# Fitting a minibinder to an Orf172 domain protein

The target is a bacteriophage T5 Orf172 DNA-binding domain-containing protein. Its largely helical site sets leucine, isoleucine and valine beside glutamate, lysine and arginine, so a partner must cover nonpolar surface while accommodating charge. All structures and outcomes here are computed, and none has been verified by measurement.

Target sequence: MNTHYVYLIACRGENKTYVKIGLTSSIQRRLSNIQTGCPHPITHAFVVRSAYREEVEGLEKLLHILLEPECLRAEWYEGTESFFETLDAVLSRINEGGFTHEDFWDMPDFVGPGFEIMLHRHEFQFLRIQLPIRKGCDPIENAQDTCAAEIADILL

Starting binder, 68 residues: GKSEYINRLEALFKIDDIEEQIEGLRELIREARRIAEGESSTLYDLMIFVGERQIKRLLREQAEREAQ

This is the structural model for those sequences.
């Protein structure tokens, strides 16, 4: 089971949104570490996960490659219109490849263990992390499902 | 593997010469398309998207320079 996922973490300064994009196995630890060094409160956190580590590692690197012109430093990005437009375009591309609730209802009457494994292999799942993270709670299990368009809209 | 193609894409983005970068991106996209025909992979589709987006940007930049 893949334990790593892409995170997108946002804070808002006086007139700007700043977004950090990276890879982690613990959003709780990562948020704590990032907030220690960030003078602005973290306002939003999202994760993108997949059954395959290779997919999340590839996504993280492709995001940094494409978003590099918007990079301020150390994988922090300025939340410009261009940044959010690019982010939305990339994330929407992988959102189309995921399994949805409607896809499940359109499947054949039999859905066995092999089918469930296949779905996990190809699905990118987008999660909104509830902040603040409550002590003793798993932030991933308590997260809300989301999508590429909603992430871009919330952060813009 | 997939990481090899992503590393090549990263290297291509760093090429200063527009024509050289475009040609390299086209070759990488052709390779990724052949692999994507043989296996379903969201990552190859994304690499193609990123490469094609960059080519469009470079072609616009080249056309703007030639018009000046």
């Amino acid at each position: 089971m893949n334990t790593h996922y892409v995170y997108l973490i946002a804070c808002r300064g006086e007139n700007k949104t700043y977004v950090k994009i990276g890879l982690t196995s613990s959003i709780q630890r990562r948020l704590s570490n990032i907030q220690t060094g960030c003078p602005h409160p973290i306002t939003h956190a999202f994760v993108v996960r997949s059954a395959y580590r290779e997919e999340v590692e590839g996504l993280e690197k492709l995001l940094h490659i494409l978003l590099e012109p918007e990079c301020l430093r150390a994988e922090w990005y300025e939340g410009t219109e261009s940044f959010f437009e690019t982010l939305d375009a990339v994330l929407s591309r992988i959102n189309e490849g995921g399994f949805t609730h409607e896809d499940f209802w359109d499947m054949p009457d039999f859905v066995g263990p092999g089918f469930e494994i296949m779905l996990h292999r190809h699905e990118f799942q987008f999660l909104r992390i509830q902040l603040p993270i409550r002590k003793g709670c798993d932030p991933i299990e308590n997260a809300q499902d989301t999508c590429a368009a909603e992430i871009a809209d919330i952060l813009l | 593997g997939k990481s090899e193609y992503i590393n090549r894409l990263e290297a291509l983005f760093k090429i200063d010469d527009i024509e050289e970068q475009i040609e390299g991106l086209r070759e990488l996209i052709r390779e990724a398309r052949r692999i994507a025909e043989g296996e379903s992979s969201t990552l190859y589709d994304l690499m193609i998207f990123v490469g094609e987006r960059q080519i469009k940007r470079l072609l616009r930049e080249q056309a703007e320079r030639e018009a000046q």

The binder's first helix lies along target E54 to L66, while its third spans that stretch and target T86 to I94. Each round alters the current lead, initially this starting design. Replacement positions always refer to the binder.

## Round 1: L to Y at position 46

Computationally, the binder carrying L to Y at position 46 binds far less favorably than the current lead. In the third helix, L46 nestles against target L62, V90, R93 and I94. Tyrosine yields no reliable placement, perhaps because its ring and hydroxyl fit poorly in this mostly nonpolar space.

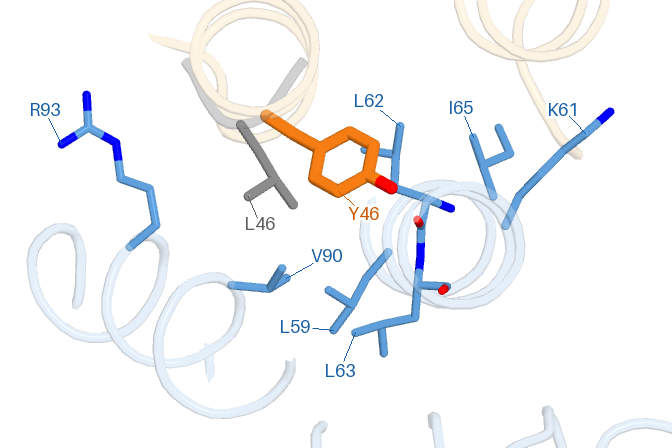
L to Y at position 46, overlaid on the earlier pose near target L62, V90 and R93, with the old side chain gray, the new orange and target residues blue. Dashes in these pictures mark polar contacts in a single prediction; the text follows the consensus of the predictions, so the two can differ.

## Round 2: L to Y at position 9

With L to Y at position 9, the binder is predicted to underperform the current lead badly. First-helix L9 only grazes target L62, yet the variant's docking is uncertain. So faint a contact does not explain the loss.

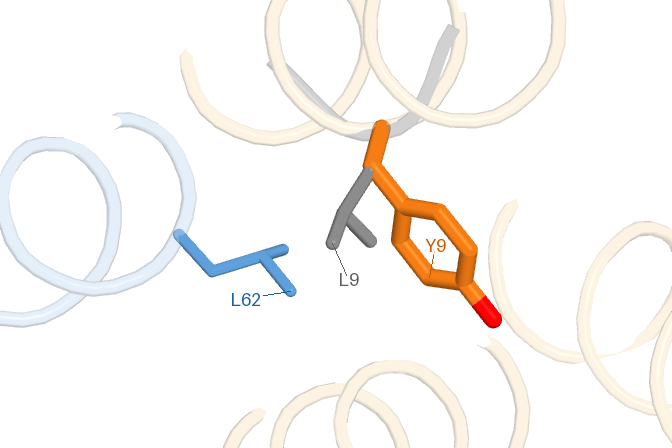
L to Y at position 9, overlaid on the earlier pose near target L62.

## Round 3: E to M at position 10, V to I at 50, R to P at 53

The model says E to M at position 10, V to I at 50 and R to P at 53 greatly weaken the interface. Binder E10 pairs with target K61, V50 and R53 touch target L66, and R53 hydrogen-bonds to target T86. No dependable arrangement remains. Proline may disrupt the third helix, but its effect is not isolated.

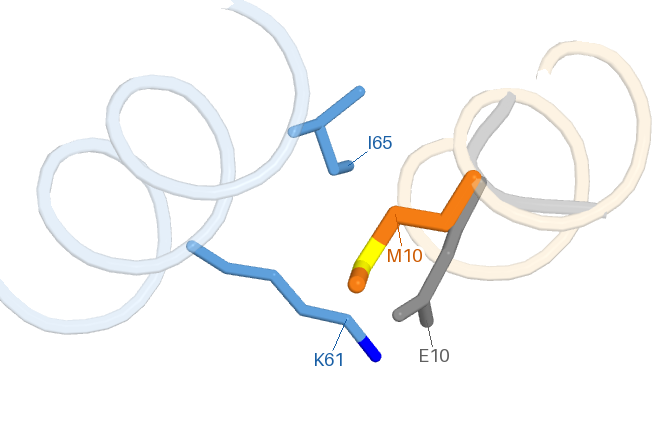
E to M at position 10, overlaid on the earlier pose near target K61 and I65.

## Round 4: L to W at position 43, L to Y at 46, F to T at 49

Combining L to W at position 43, L to Y at 46 and F to T at 49 gives far poorer computed binding. Binder L43 rests on target E55 and G58, and F49 on target A89, V90 and R93. The variant cannot be placed reliably. Since Y46 is damaging alone, little can be inferred about its companions.

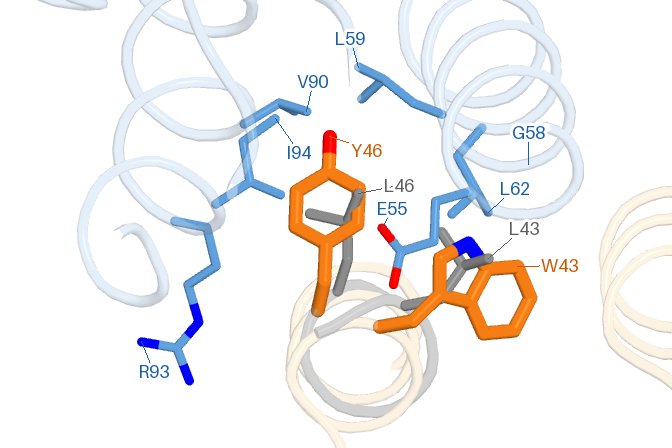
L to W at position 43 and L to Y at 46, overlaid on the earlier pose near target G58, L62 and V90.

## Round 5: K to E at position 2

With K to E at position 2, the predicted result falls far short of the current lead. Binder K2 lies against target E54, and glutamate leaves the docking unresolved. Repulsion between neighboring acids is a plausible cause.

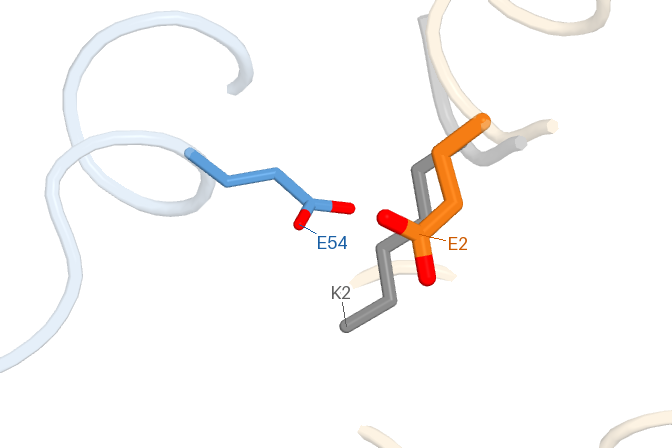
K to E at position 2, overlaid on the earlier pose near target E54.

## Round 6: E to S at position 10

The model says E to S at position 10 leaves the interface about as strong as before. Serine gives up the salt bridge to target K61 but still touches I65. The charge pair seems dispensable, perhaps because water competes for it. The current lead keeps E10.

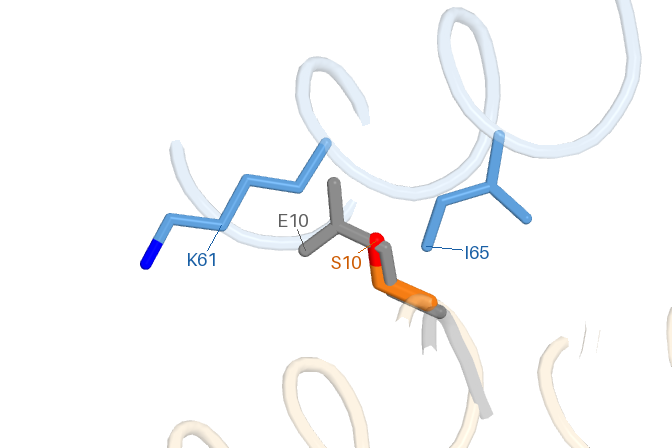
E to S at position 10, beside target K61 and I65.

## Round 7: K to R at position 2, F to E at 13, D to A at 45

Computationally, K to R at position 2, F to E at 13 and D to A at 45 make binding much less favorable. Binder K2 meets target E54, F13 covers target I65 and L66, and D45 brushes target R93. The variant has no trustworthy placement. Charge on a nonpolar patch is suspect, though the replacements cannot be separated here.

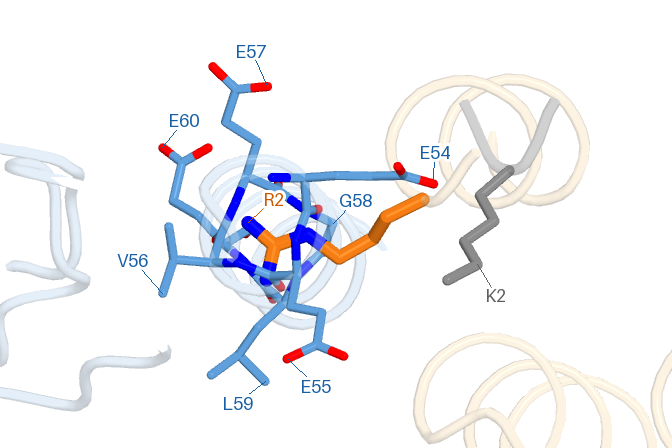
K to R at position 2, overlaid on the earlier pose near target E54 and E55.

## Round 8: F to E at position 13

With only F to E at position 13, the binder is predicted to underperform the current lead, and its docking is doubtful. The first-helix ring shields target I65 and L66, whereas a carboxylate would probably shed water there without finding a partner.

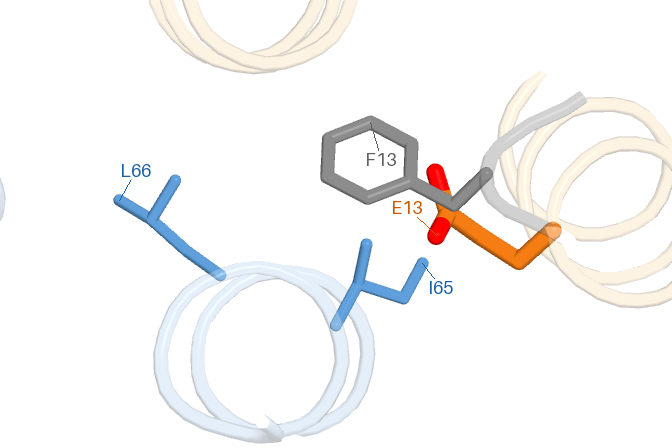
F to E at position 13, beside target I65 and L66.

## Round 9: F to L at position 49

The model says F to L at position 49 greatly strengthens the interface. Phenylalanine touches target A89, V90 and R93, while leucine keeps only R93. Meanwhile, binder V50 reaches target L62, and binder R53 trades its hydrogen bond to target T86 for a salt bridge with E85. The smaller side chain may let the third helix seat better. This variant becomes the current lead.

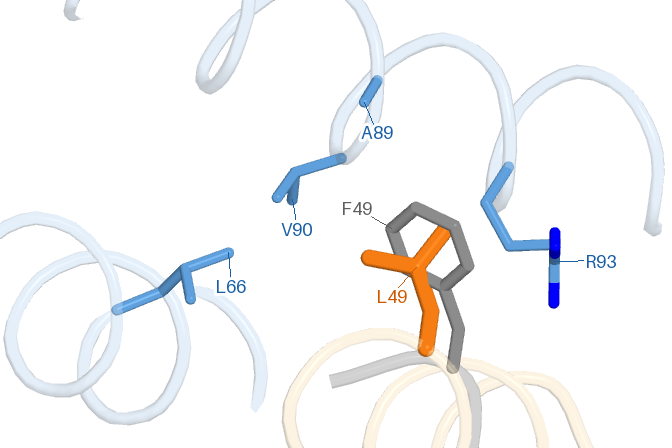
F to L at position 49, beside target A89, V90 and R93.

## Round 10: K to R at position 2, L to P at 46, R to M at 57

The binder carrying K to R at position 2, L to P at 46 and R to M at 57 has far poorer computed binding than the current lead. In that lead, K2 pairs with target E55, L46 sits against target L62 and V90, and R57 hydrogen-bonds to the backbone of target L66. No credible complex emerges. A mid-helix proline is a likely but unproven cause.

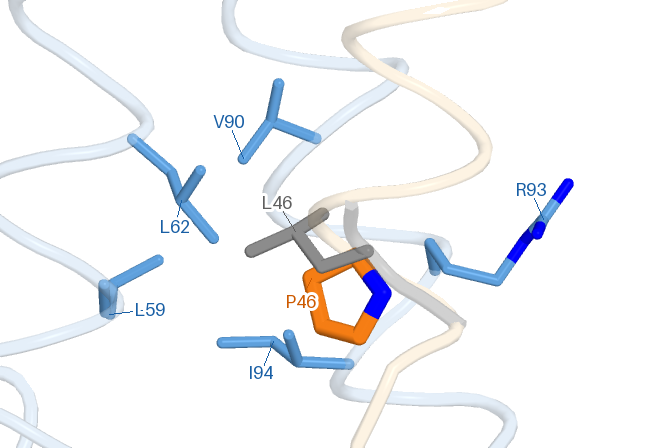
L to P at position 46, overlaid on the earlier pose near target L62, V90 and I94.

## Round 11: L to A at position 43, V to S at 50, R to L at 53

With L to A at position 43, V to S at 50 and R to L at 53, the binder is predicted to trail the current lead widely. Its placement is uncertain. Together these replacements trim the side chains covering target G58, L62 and L66 and remove the charge facing target E85, any of which could matter.

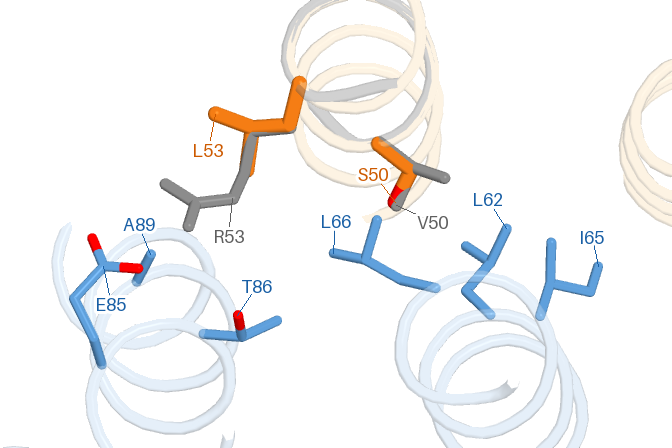
R to L at position 53 and V to S at 50, overlaid on the earlier pose near target L62, L66 and E85.

## Round 12: T to K at position 42, L to M at 43, L to F at 46

The model says T to K at position 42, L to M at 43 and L to F at 46 severely weaken the interface. Binder T42 touches target I94 and F124, next to the patch covered by binder L43 and L46. The variant finds no convincing fit, possibly because longer or bulkier side chains crowd this area.

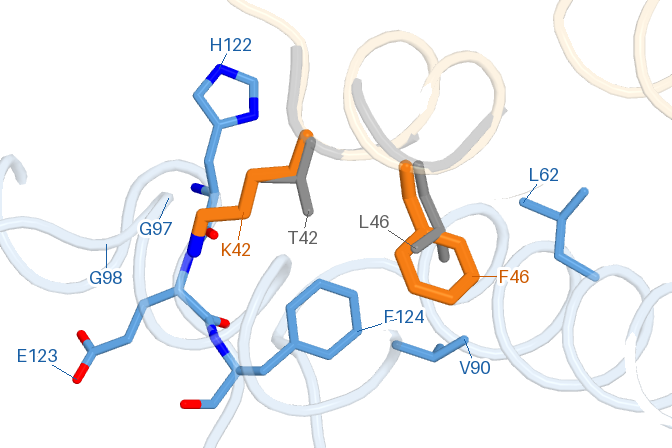
L to F at position 46 and T to K at 42, overlaid on the earlier pose near target L62, V90 and F124.

## Round 13: A to Y at position 36, G to A at 38, E to G at 39

Computationally, the binder carrying A to Y at position 36, G to A at 38 and E to G at 39 binds more favorably than the current lead. These positions, in the second helix and following loop, previously make no lasting target contact. Now Y36 lies against target R121, G39 skims target I117 and R121, and A38 stays clear. Binder S41 gains a hydrogen bond to target E55, while binder T42 leaves target F124.

Aromatic rings pair well with arginine, but the credit belongs to the group. All three replacements pass into the current lead.

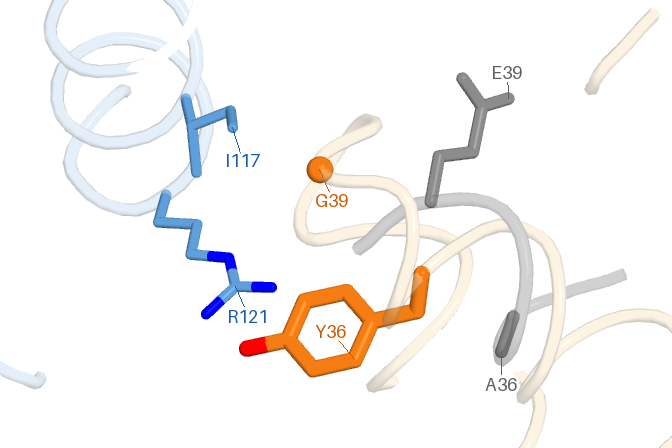
A to Y at position 36 and E to G at 39, beside target I117 and R121.

## Round 14: N to D at position 7, E to A at 37, S to P at 40

With N to D at position 7, E to A at 37 and S to P at 40, the binder is predicted to underperform the current lead. Position 7 exchanges a hydrogen bond to target K61 for a salt bridge, position 37 stays clear of the target, and position 40 loses its light touch on target R121. Binder T42 regains target F124, but the bond from binder S41 to target E55 disappears. Proline may reshape the loop unfavorably.

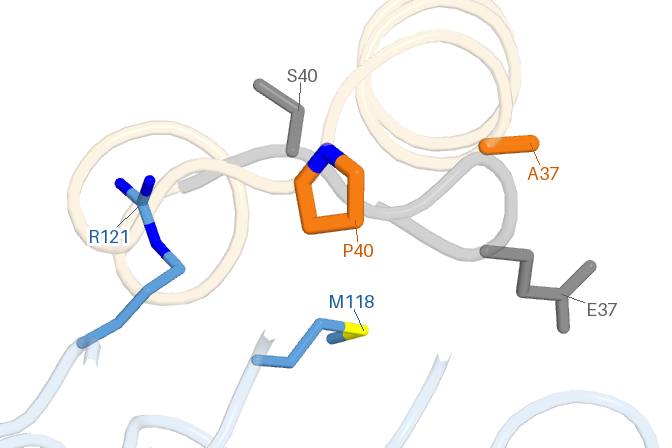
S to P at position 40 and E to A at 37, with target M118 and R121.

## Round 15: N to D at position 7, L to I at 46, E to L at 61

The model says N to D at position 7, L to I at 46 and E to L at 61 weaken the interface. Binder D7 again pairs with target K61, binder I46 retains target L62, V90 and I94, and binder position 61 remains uninvolved. These contacts do not explain the decline.

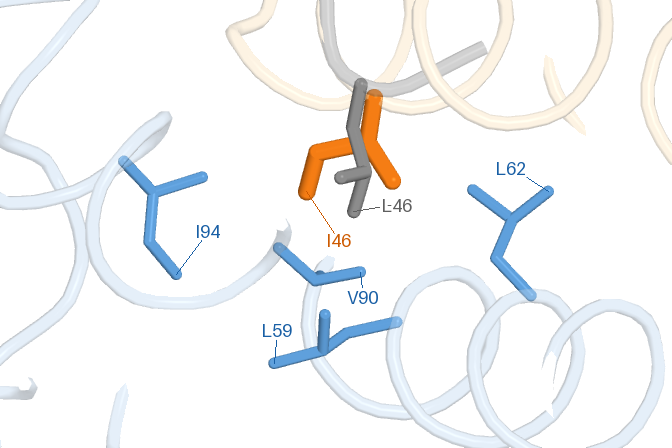
L to I at position 46, beside target L62, V90 and I94.

## Round 16: L to F at position 43

Computationally, L to F at position 43 makes binding far less favorable. In the current lead, L43 fits among target E55, G58, L59 and F124. The variant docks differently, with F43 only grazing target F99, which suggests the ring does not fit the original hollow.

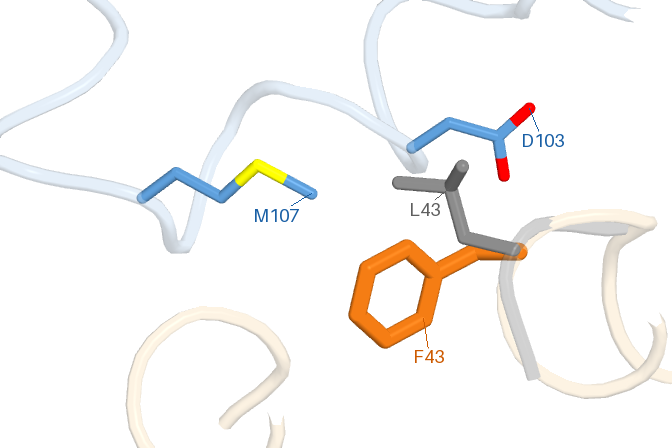
L to F at position 43, with the earlier binder overlaid on the new pose near target D103 and M107.

## What the predictions favor

The best design comes from round 13 and carries Y36, A38, G39 and L49. It is predicted to bind far better than the start, with a confidently modelled interface.

Final sequence: GKSEYINRLEALFKIDDIEEQIEGLRELIREARRIYEAGSSTLYDLMILVGERQIKRLLREQAEREAQ

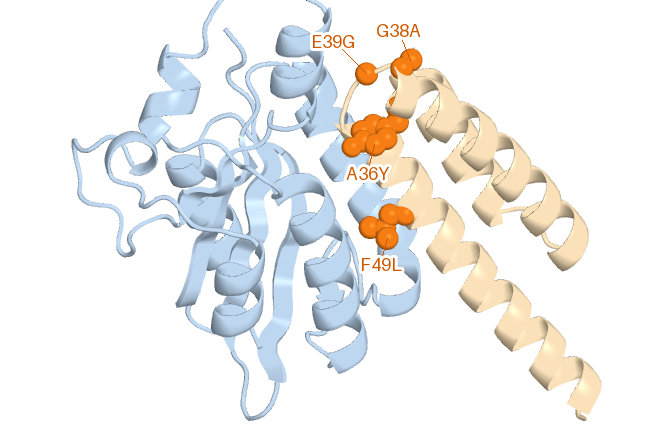
The final complex, with the target pale blue, the binder pale orange and side chains differing from the start as orange spheres.

The predictions favor an aliphatic center, with binder I6, L43, L46, M47, L49 and V50 covering the surface around target G58, L62, L66 and V90. Leucine is preferred over phenylalanine at 43 and 49, and over tyrosine at 9 and 46. Position 13 favors phenylalanine over glutamate beside target I65.

At the rim, the favored design sets binder K2 against target E54 and E55, binder D45 against target R93, and binder R53 against target E85 and T86. Binder Y36 meets target R121, with support only alongside A38 and G39. Salt bridges to target K61 bring no demonstrated advantage. The predictions argue against acids at 2 and 13, aromatic rings at 43, 46 and 49, and, less certainly, proline in the third helix or the loop before it.